Interviewer: The target is a STAS/SEC14 domain-containing protein from Chloroflexota.

Target sequence: MPVTLELIENGRVLSVTFIDPWAMSDALSLFPELERIYNAAERPIHALIDARQSKLPSSGALRARESPAFKHPMSGHMAVVGAASVVRAVAETVFRLARFQRVTFFDTYEEGLAFLRTLLAQEAEASADSQATMNS

Starting nanobody, numbered sequentially: EVQLVESGGGLVQPGGSLRLSCTTSTSFDLPIFMGWYRQAPGKQRELVASIFFDGDTDYADSMKGRFTISRDNARNTVFLEMNNLTTEDTAVYYCNADILGRNGKKEDYWGQGTQVTVSS

In silico complex, binder last:
């Protein structure tokens, strides 16, 4: 499958991998599953977009504006890793048109994953601080 | 340093037509997105029509059927054909582009604007 989805980090991160050749229909076909995952979520689920093996932007990219990853209340931050410059430029324009700002680009997979792990750690710290305040 | 130059604005009677043009100053960069926005006095700037690098077009609902965006890549020019104009179409029209430069950086550019006035 040229576009694949996996939950990682104990279900807190959606890992989506794009491998050439892929078409926009491959990505759009994931939208129902994204919606189901987000609907069942109790906390925001972040996204790791692995673009290391995607060198050219897909035709029909504007259709991505409707992604649950941009619109759903349970969608978190998006880390895009390894995007070629033209793929990044197209994605940035789509994000602007979708009014989606919760995205950061990284050169390497390791950097993107580490960033998402810091977000998860911050969320755990905030929960711990709230619990400590209630107990004090 | 990319410049967007609009032309084609002016005064037209209701029911009339105008064709706006927007030409970019560079032929070596890749336009990811080119679009037309407009701003009437006292109102916020709004997207009118756009064309994406793959040729996909998008229009604000109120412009559908009256306005057509098109692109001539050989001349680095995007056009807005405006038909059946009404006084509500009176505004300054701005060309906007997201352009990927040869250095791999995408930049957002705006034209100076061209006035369209629809008046009897």
């Amino acid at each position: 499958m040229p576009v694949t989805l996996e939950l990682i980090e104990n279900g807190r991160v959606l890992s989506v991998t794009f491998i050439d050749p892929w078409a926009m229909s491959d990505a759009l076909s994931l939208f129902p599953e994204l919606e189901r995952i987000y609907n069942a979520a109790e906390r925001p689920i972040h996204a790791l977009i692995d673009a290391r093996q995607s060198k050219l932007p897909s035709s029909g990219a504007l259709r991505a504006r409707e992604s649950p990853a941009f619109k759903h209340p349970m969608s978190g931050h998006m880390a895009v890793v390894g995007a070629a410059s033209v793929v990044r430029a197209v994605a940035e324009t789509v994000f602007r048109l979708a009014r989606f700002q919760r995205v950061t680009f990284f050169d390497t997979y390791e950097e993107g994953l580490a960033f998402l792990r810091t977000l998860l750690a911050q969320e755990a710290e905030a929960s711990a601080d709230s619990q400590a305040t209630m107990n004090s | 340093e990319v410049q967007l130059v609009e032309s084609g604005g002016g005064l037209v009677q209701p029911g009339g037509s105008l064709r706006l043009s927007c030409t970019t100053s560079t032929s070596f960069d890749l336009p990811i997105f080119m679009g037309w926005y407009r701003q009437a006095p006292g109102k916020q700037r709004e997207l009118v029509a756009s064309i994406f690098f793959d040729g996909d077009t998008d229009y604000a609902d109120s412009m559908k059927g009256r306005f057509t965006i098109s692109r001539d890549n050989a001349r680095n020019t995007v056009f807005l054909e405006m038909n059946n104009l009404t006084t509500e179409d009176t505004a300054v029209y701005y060309c906007n582009a997201d352009i990927l430069g040869r250095n791999g950086k995408k930049e957002d550019y705006w034209g100076q604007g061209t006035q369209v006035t629809v008046s009897s």

Designer: All structures and binding effects here are computed predictions, not experimental measurements.

Interviewer: What do K106L and D108N do to the nanobody?

Designer: They are predicted to improve binding, and this mutant becomes the parent. In CDR3, Leu106 lies against target Ala89 and Glu92, as lysine did, while position 108 still grazes target Arg96. Leucine may suit the nonpolar alanine better, but the changes' effects cannot be separated.

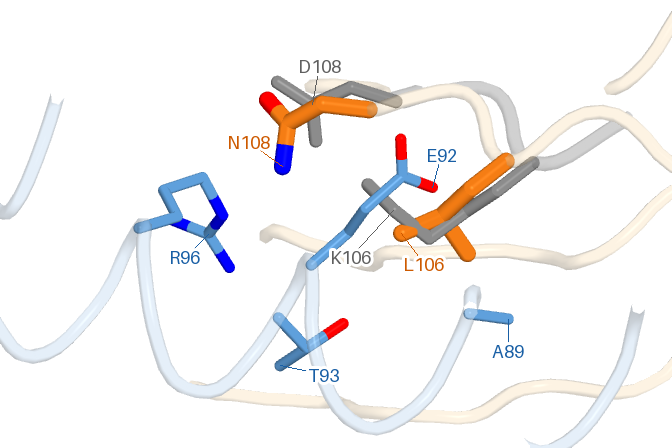
K106L and D108N near target Ala89, Glu92 and Arg96, with old side chains gray, new ones orange and target residues blue. In every panel, a dashed line is a polar contact in that particular model; a bond that most other predictions lack is treated as absent in the text.

Interviewer: How about L30R, F33Y and D58E?

Designer: The mutant ranks better and becomes the parent. In CDR1, Arg30 brushes target Val86, where leucine made no lasting contact, and Tyr33 keeps phenylalanine's contacts with target Thr93 and Leu97. In CDR2, Glu58 preserves the salt bridge to target Arg65. Neighboring contacts also rearrange, so no single change can take the credit.

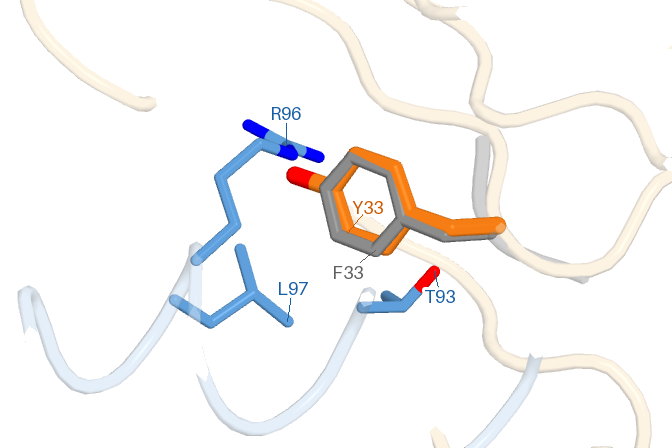
F33Y beside target Thr93, Arg96 and Leu97.

Interviewer: And D56E with I99L?

Designer: The pair is predicted to be neutral, so the parent stays. Binder Asp56 hydrogen-bonds to the backbone of target Gly60, whereas the longer glutamate rests against target Leu62, perhaps an even trade. Neither residue at binder position 99 engages the target.

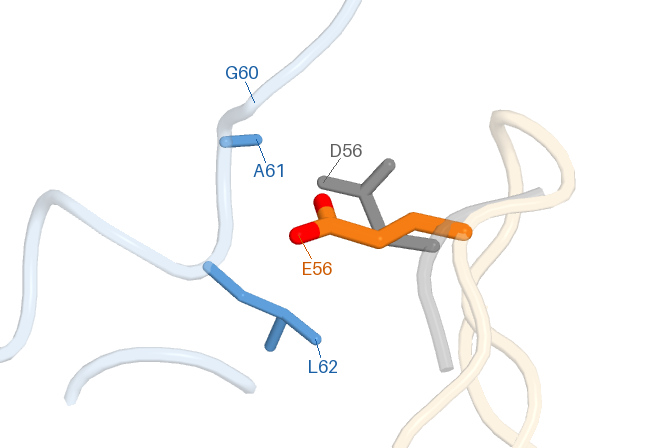
D56E beside target Gly60, Ala61 and Leu62.

Interviewer: What happens with F52D and N108L?

Designer: There is a large predicted loss. Phe52 in CDR2 fills a mostly nonpolar patch formed by target Ala61, Leu62, Val90, Thr93 and Val94, while aspartate reaches only Leu62. Binder Leu108 makes fuller contact with target Arg96, but replacing the ring with a small, charged group probably outweighs that.

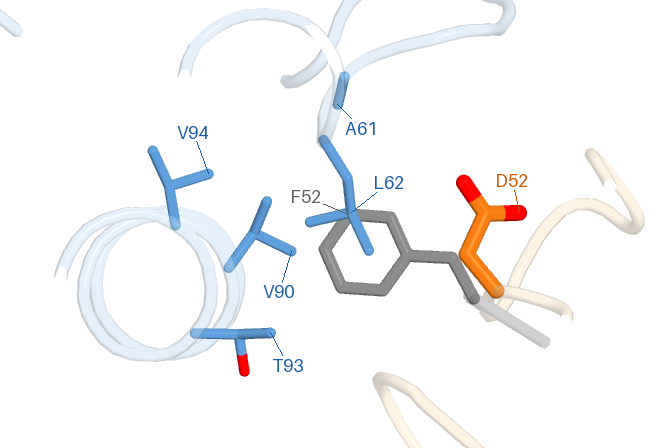
F52D among target Ala61, Leu62, Val90, Thr93 and Val94.

Interviewer: Suppose D56E comes with T57L and E107G.

Designer: The mutant ranks about level with the parent, which is kept. Binder Glu56 again exchanges the bond to target Gly60 for contact with Leu62. Binder positions 57 and 107 stay clear of the target before and after, which may explain their tolerance.

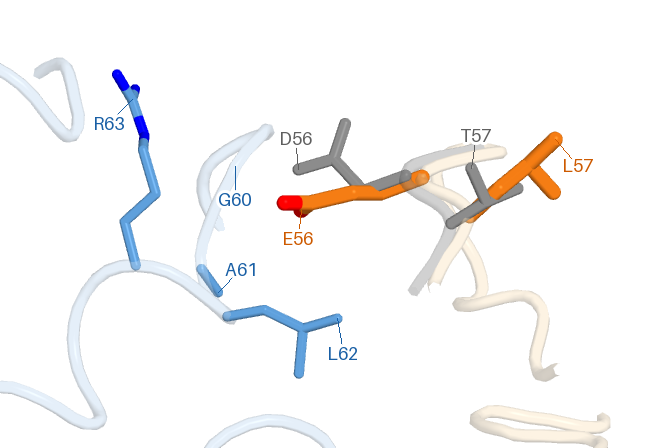
D56E and T57L near target Gly60, Ala61, Leu62 and Arg63.

Interviewer: What about I32Y, Y33S and F53V?

Designer: They are predicted to impair binding severely. In the parent, Ile32 touches target Ala89 and Val90, Tyr33 covers Thr93 and Leu97, and Phe53 meets Leu56, Ala61 and Val90. The mutant cannot be placed reliably, so its contacts are unknown. Removing two rings while enlarging position 32 plausibly spoils the fit.

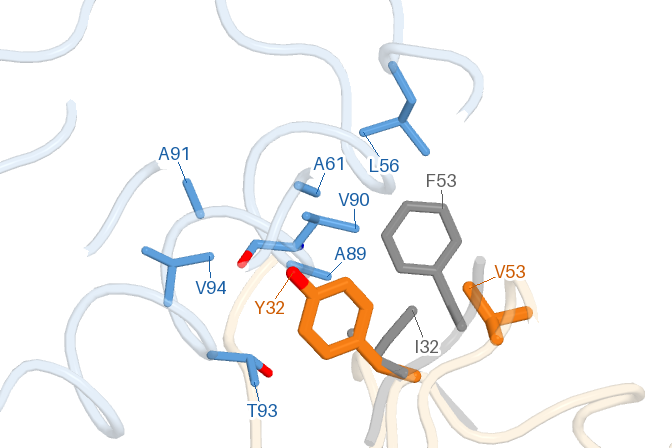
I32Y and F53V laid onto the parent's pose, near target Leu56, Ala61, Ala89 and Val90.

Interviewer: How do R30K, F52H and L100Y fare?

Designer: This mutant ranks far worse, and its pose shifts. Binder Lys30 loses the light touch on target Val86, and His52 retains only target Leu62, suggesting that a smaller, polar ring cannot replace phenylalanine. In CDR3, Tyr100 keeps leucine's contact with target Ala89 but gives up Val86, hydrogen-bonding to the Ser85 backbone instead.

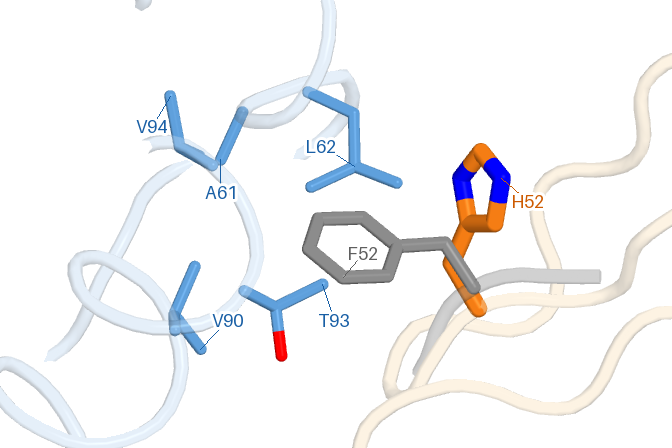
F52H among target Ala61, Leu62, Val90, Thr93 and Val94.

Interviewer: And Y33A with L100N?

Designer: They are predicted to be strongly deleterious, and no dependable pose emerges. Alanine lacks the ring that covered target Thr93 and Leu97, and asparagine puts a polar amide where leucine met target Val86 and Ala89. Lost nonpolar contact is a likely cause.

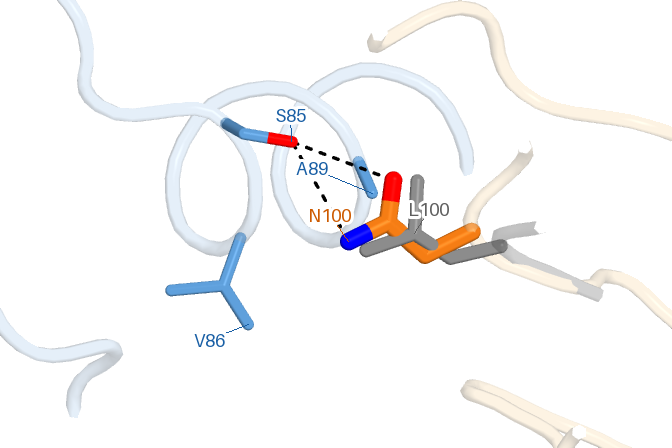
L100N near target Ser85, Val86 and Ala89.

Interviewer: What do L100I and L106M give?

Designer: A predicted loss. Binder Ile100 still touches target Val86 and Ala89. Binder Met106 keeps target Ala89 and Glu92, adding contact with Arg96 and a hydrogen bond from its own backbone to Glu92. These contacts do not explain the decline.

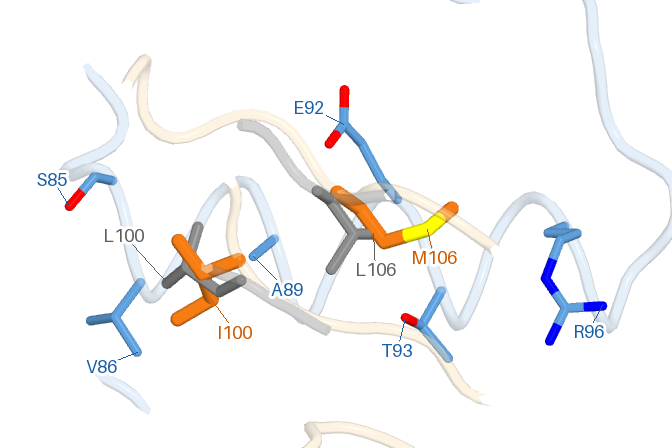
L100I and L106M near target Val86, Ala89, Glu92 and Arg96.

Interviewer: Where do D54L and G104H leave things?

Designer: Predicted binding is essentially unchanged, so the parent stays. Binder Asp54 touches target Ser59 and hydrogen-bonds to the backbone of Gly60 and Ala61; leucine instead lies along Pro57, Ser58 and Ser59. In CDR3, His104 hydrogen-bonds to target Ser85, which glycine only skimmed. Gains and losses may cancel.

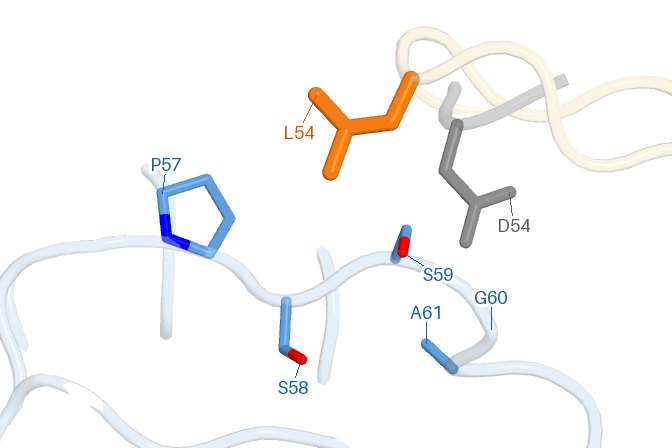
D54L beside the target stretch from Pro57 to Ala61.

Interviewer: How about Y33W and D98S?

Designer: They are predicted to diminish binding. Binder Trp33 keeps the contacts with target Thr93 and Leu97. In CDR3, however, Asp98 had a hydrogen bond to target Thr93 and a salt bridge to Arg96, and the uncharged serine merely grazes Arg96. That seems the likelier cause, though tryptophan's bulk could contribute.

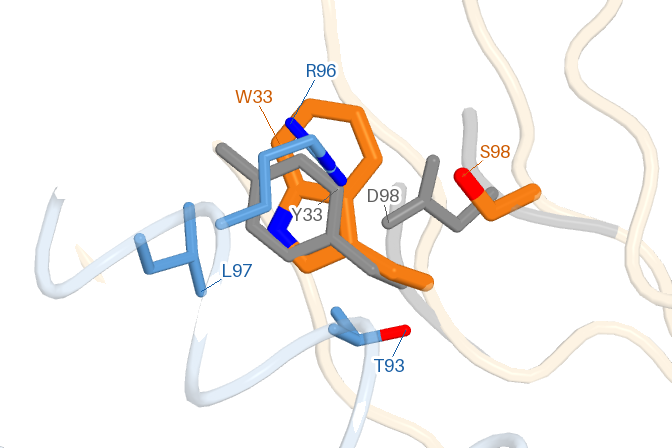
Y33W and D98S beside target Thr93, Arg96 and Leu97.

Interviewer: And D54H with G104Q?

Designer: The pair is predicted to be neutral and is not carried forward. Binder His54 gives up aspartate's hydrogen bonds and only skims target Leu56, Pro57 and Ser58, while Gln104 gains a hydrogen bond to target Ser85. Either position 54 is permissive or the new bond compensates.

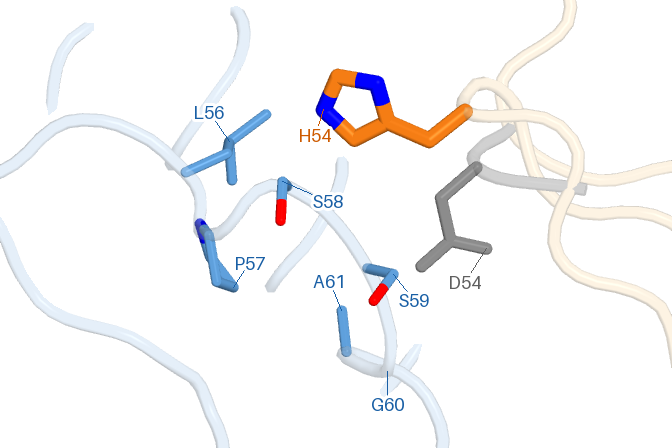
D54H beside the target stretch from Leu56 to Ala61.

Interviewer: What comes of R30I, Y33R and F52L?

Designer: The mutant ranks much worse. Binder Ile30 drops the contact with target Val86, and Leu52 holds only Leu62 of phenylalanine's patch, so being nonpolar may not suffice there. Binder Arg33 still meets target Thr93 and Leu97 but brings positive charge close to Arg96, probably causing repulsion. Binder Asp98 also loses its bond to Thr93.

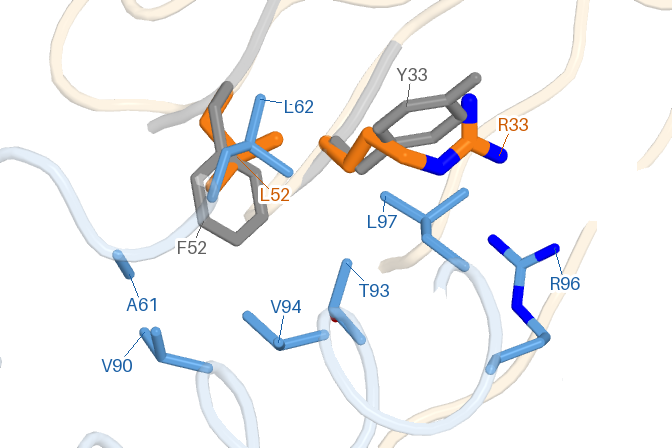
F52L and Y33R near target Leu62, Val90, Thr93, Arg96 and Leu97.

Interviewer: What about F52G, D98G and G104R?

Designer: They are predicted to impair binding sharply, and the nanobody docks differently. Gly52 only brushes target Ser29, Gly98 has no lasting partner, and Arg104 leaves target Ser85 to form a salt bridge with Glu33 and touch Ile37. Without the ring and the acid, the original site presumably loses its hold.

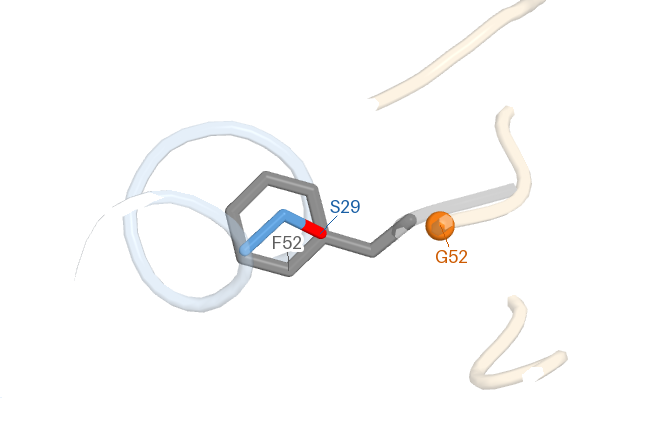
F52G near target Ser29, with the parent laid onto the new pose.

Interviewer: How do R30N, F53R and L100V compare with the parent?

Designer: They rank worse. Binder Asn30 no longer reaches target Val86. Arg53 only skims target Pro57, Val86 and Val90, whereas phenylalanine sat against Leu56, Ala61 and Val90. The shorter Val100 loses target Val86 and hardly meets Ala89. Looser nonpolar packing is a plausible explanation.

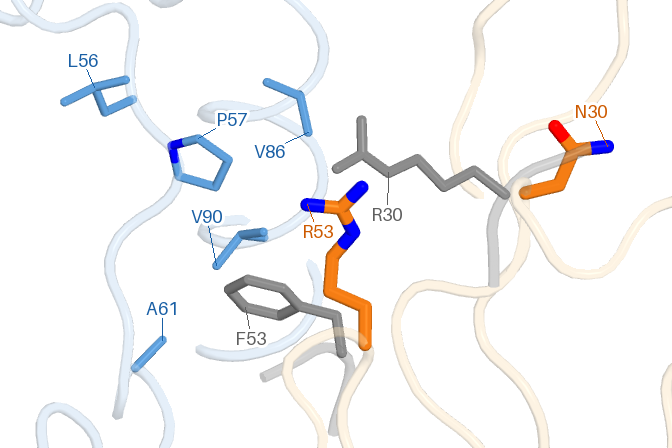
F53R and R30N near target Leu56, Pro57, Ala61, Val86 and Val90.

Interviewer: And R30P with L106T?

Designer: They are predicted to be deleterious. Binder Pro30 loses touch with target Val86, as does Leu100. Binder Thr106 forms hydrogen bonds with target Glu92 and the Ala89 backbone but gives up leucine's packing against Ala89. Polar bonds must compete with water, so they may not repay that loss.

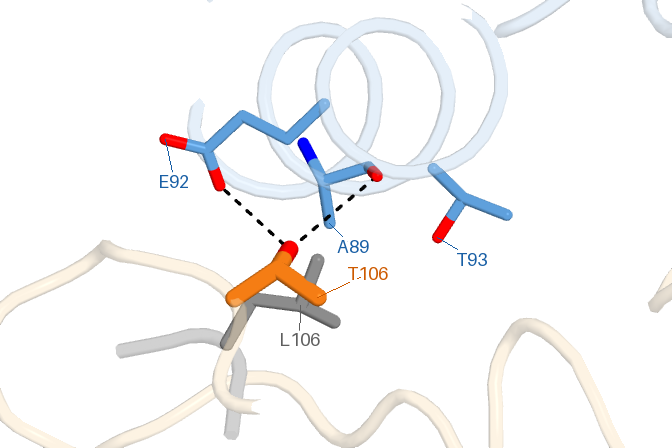
L106T beside target Ala89, Glu92 and Thr93.

Interviewer: Which design comes out best overall?

Designer: The one carrying L30R, F33Y, D58E, K106L and D108N. It ranks far better than the start, and its interface is predicted with confidence.

Final sequence: EVQLVESGGGLVQPGGSLRLSCTTSTSFDRPIYMGWYRQAPGKQRELVASIFFDGDTEYADSMKGRFTISRDNARNTVFLEMNNLTTEDTAVYYCNADILGRNGKLENYWGQGTQVTVSS

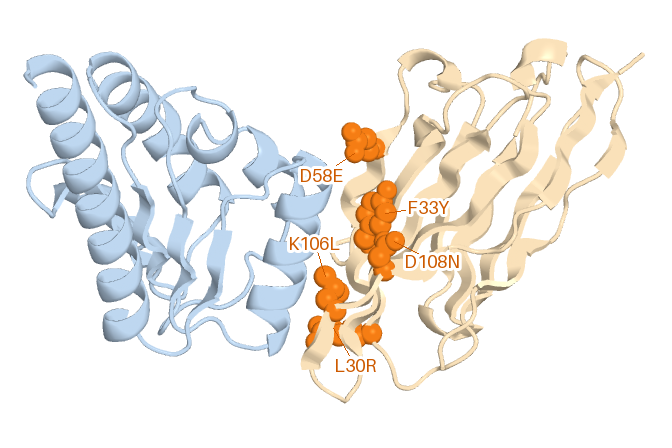
The final complex, with the target pale blue, the binder pale orange and side chains that differ from the start as orange spheres.

Interviewer: What does this target want from a binder?

Designer: The predictions favor nonpolar cover for its helical face, with acids placed to meet its arginines. Since changes always come in groups, individual preferences are inferences. At the center, they favor binder Phe52 between target Leu62, Val90 and Val94, supported by Ile32, Phe53 and an aromatic ring at 33 over target Thr93 and Leu97. Leucines at binder 100 and 106 suit the surface around target Ala89, while Asp98 and an acid at 58 pair with target Arg96 and Arg65. Binder positions 54, 56, 57, 99, 104 and 107 appear more forgiving.

The predictions argue against shrinking the aromatic residues, removing the acid at 98, placing positive charge beside target Arg96, or trading the leucines' packing for extra hydrogen bonds.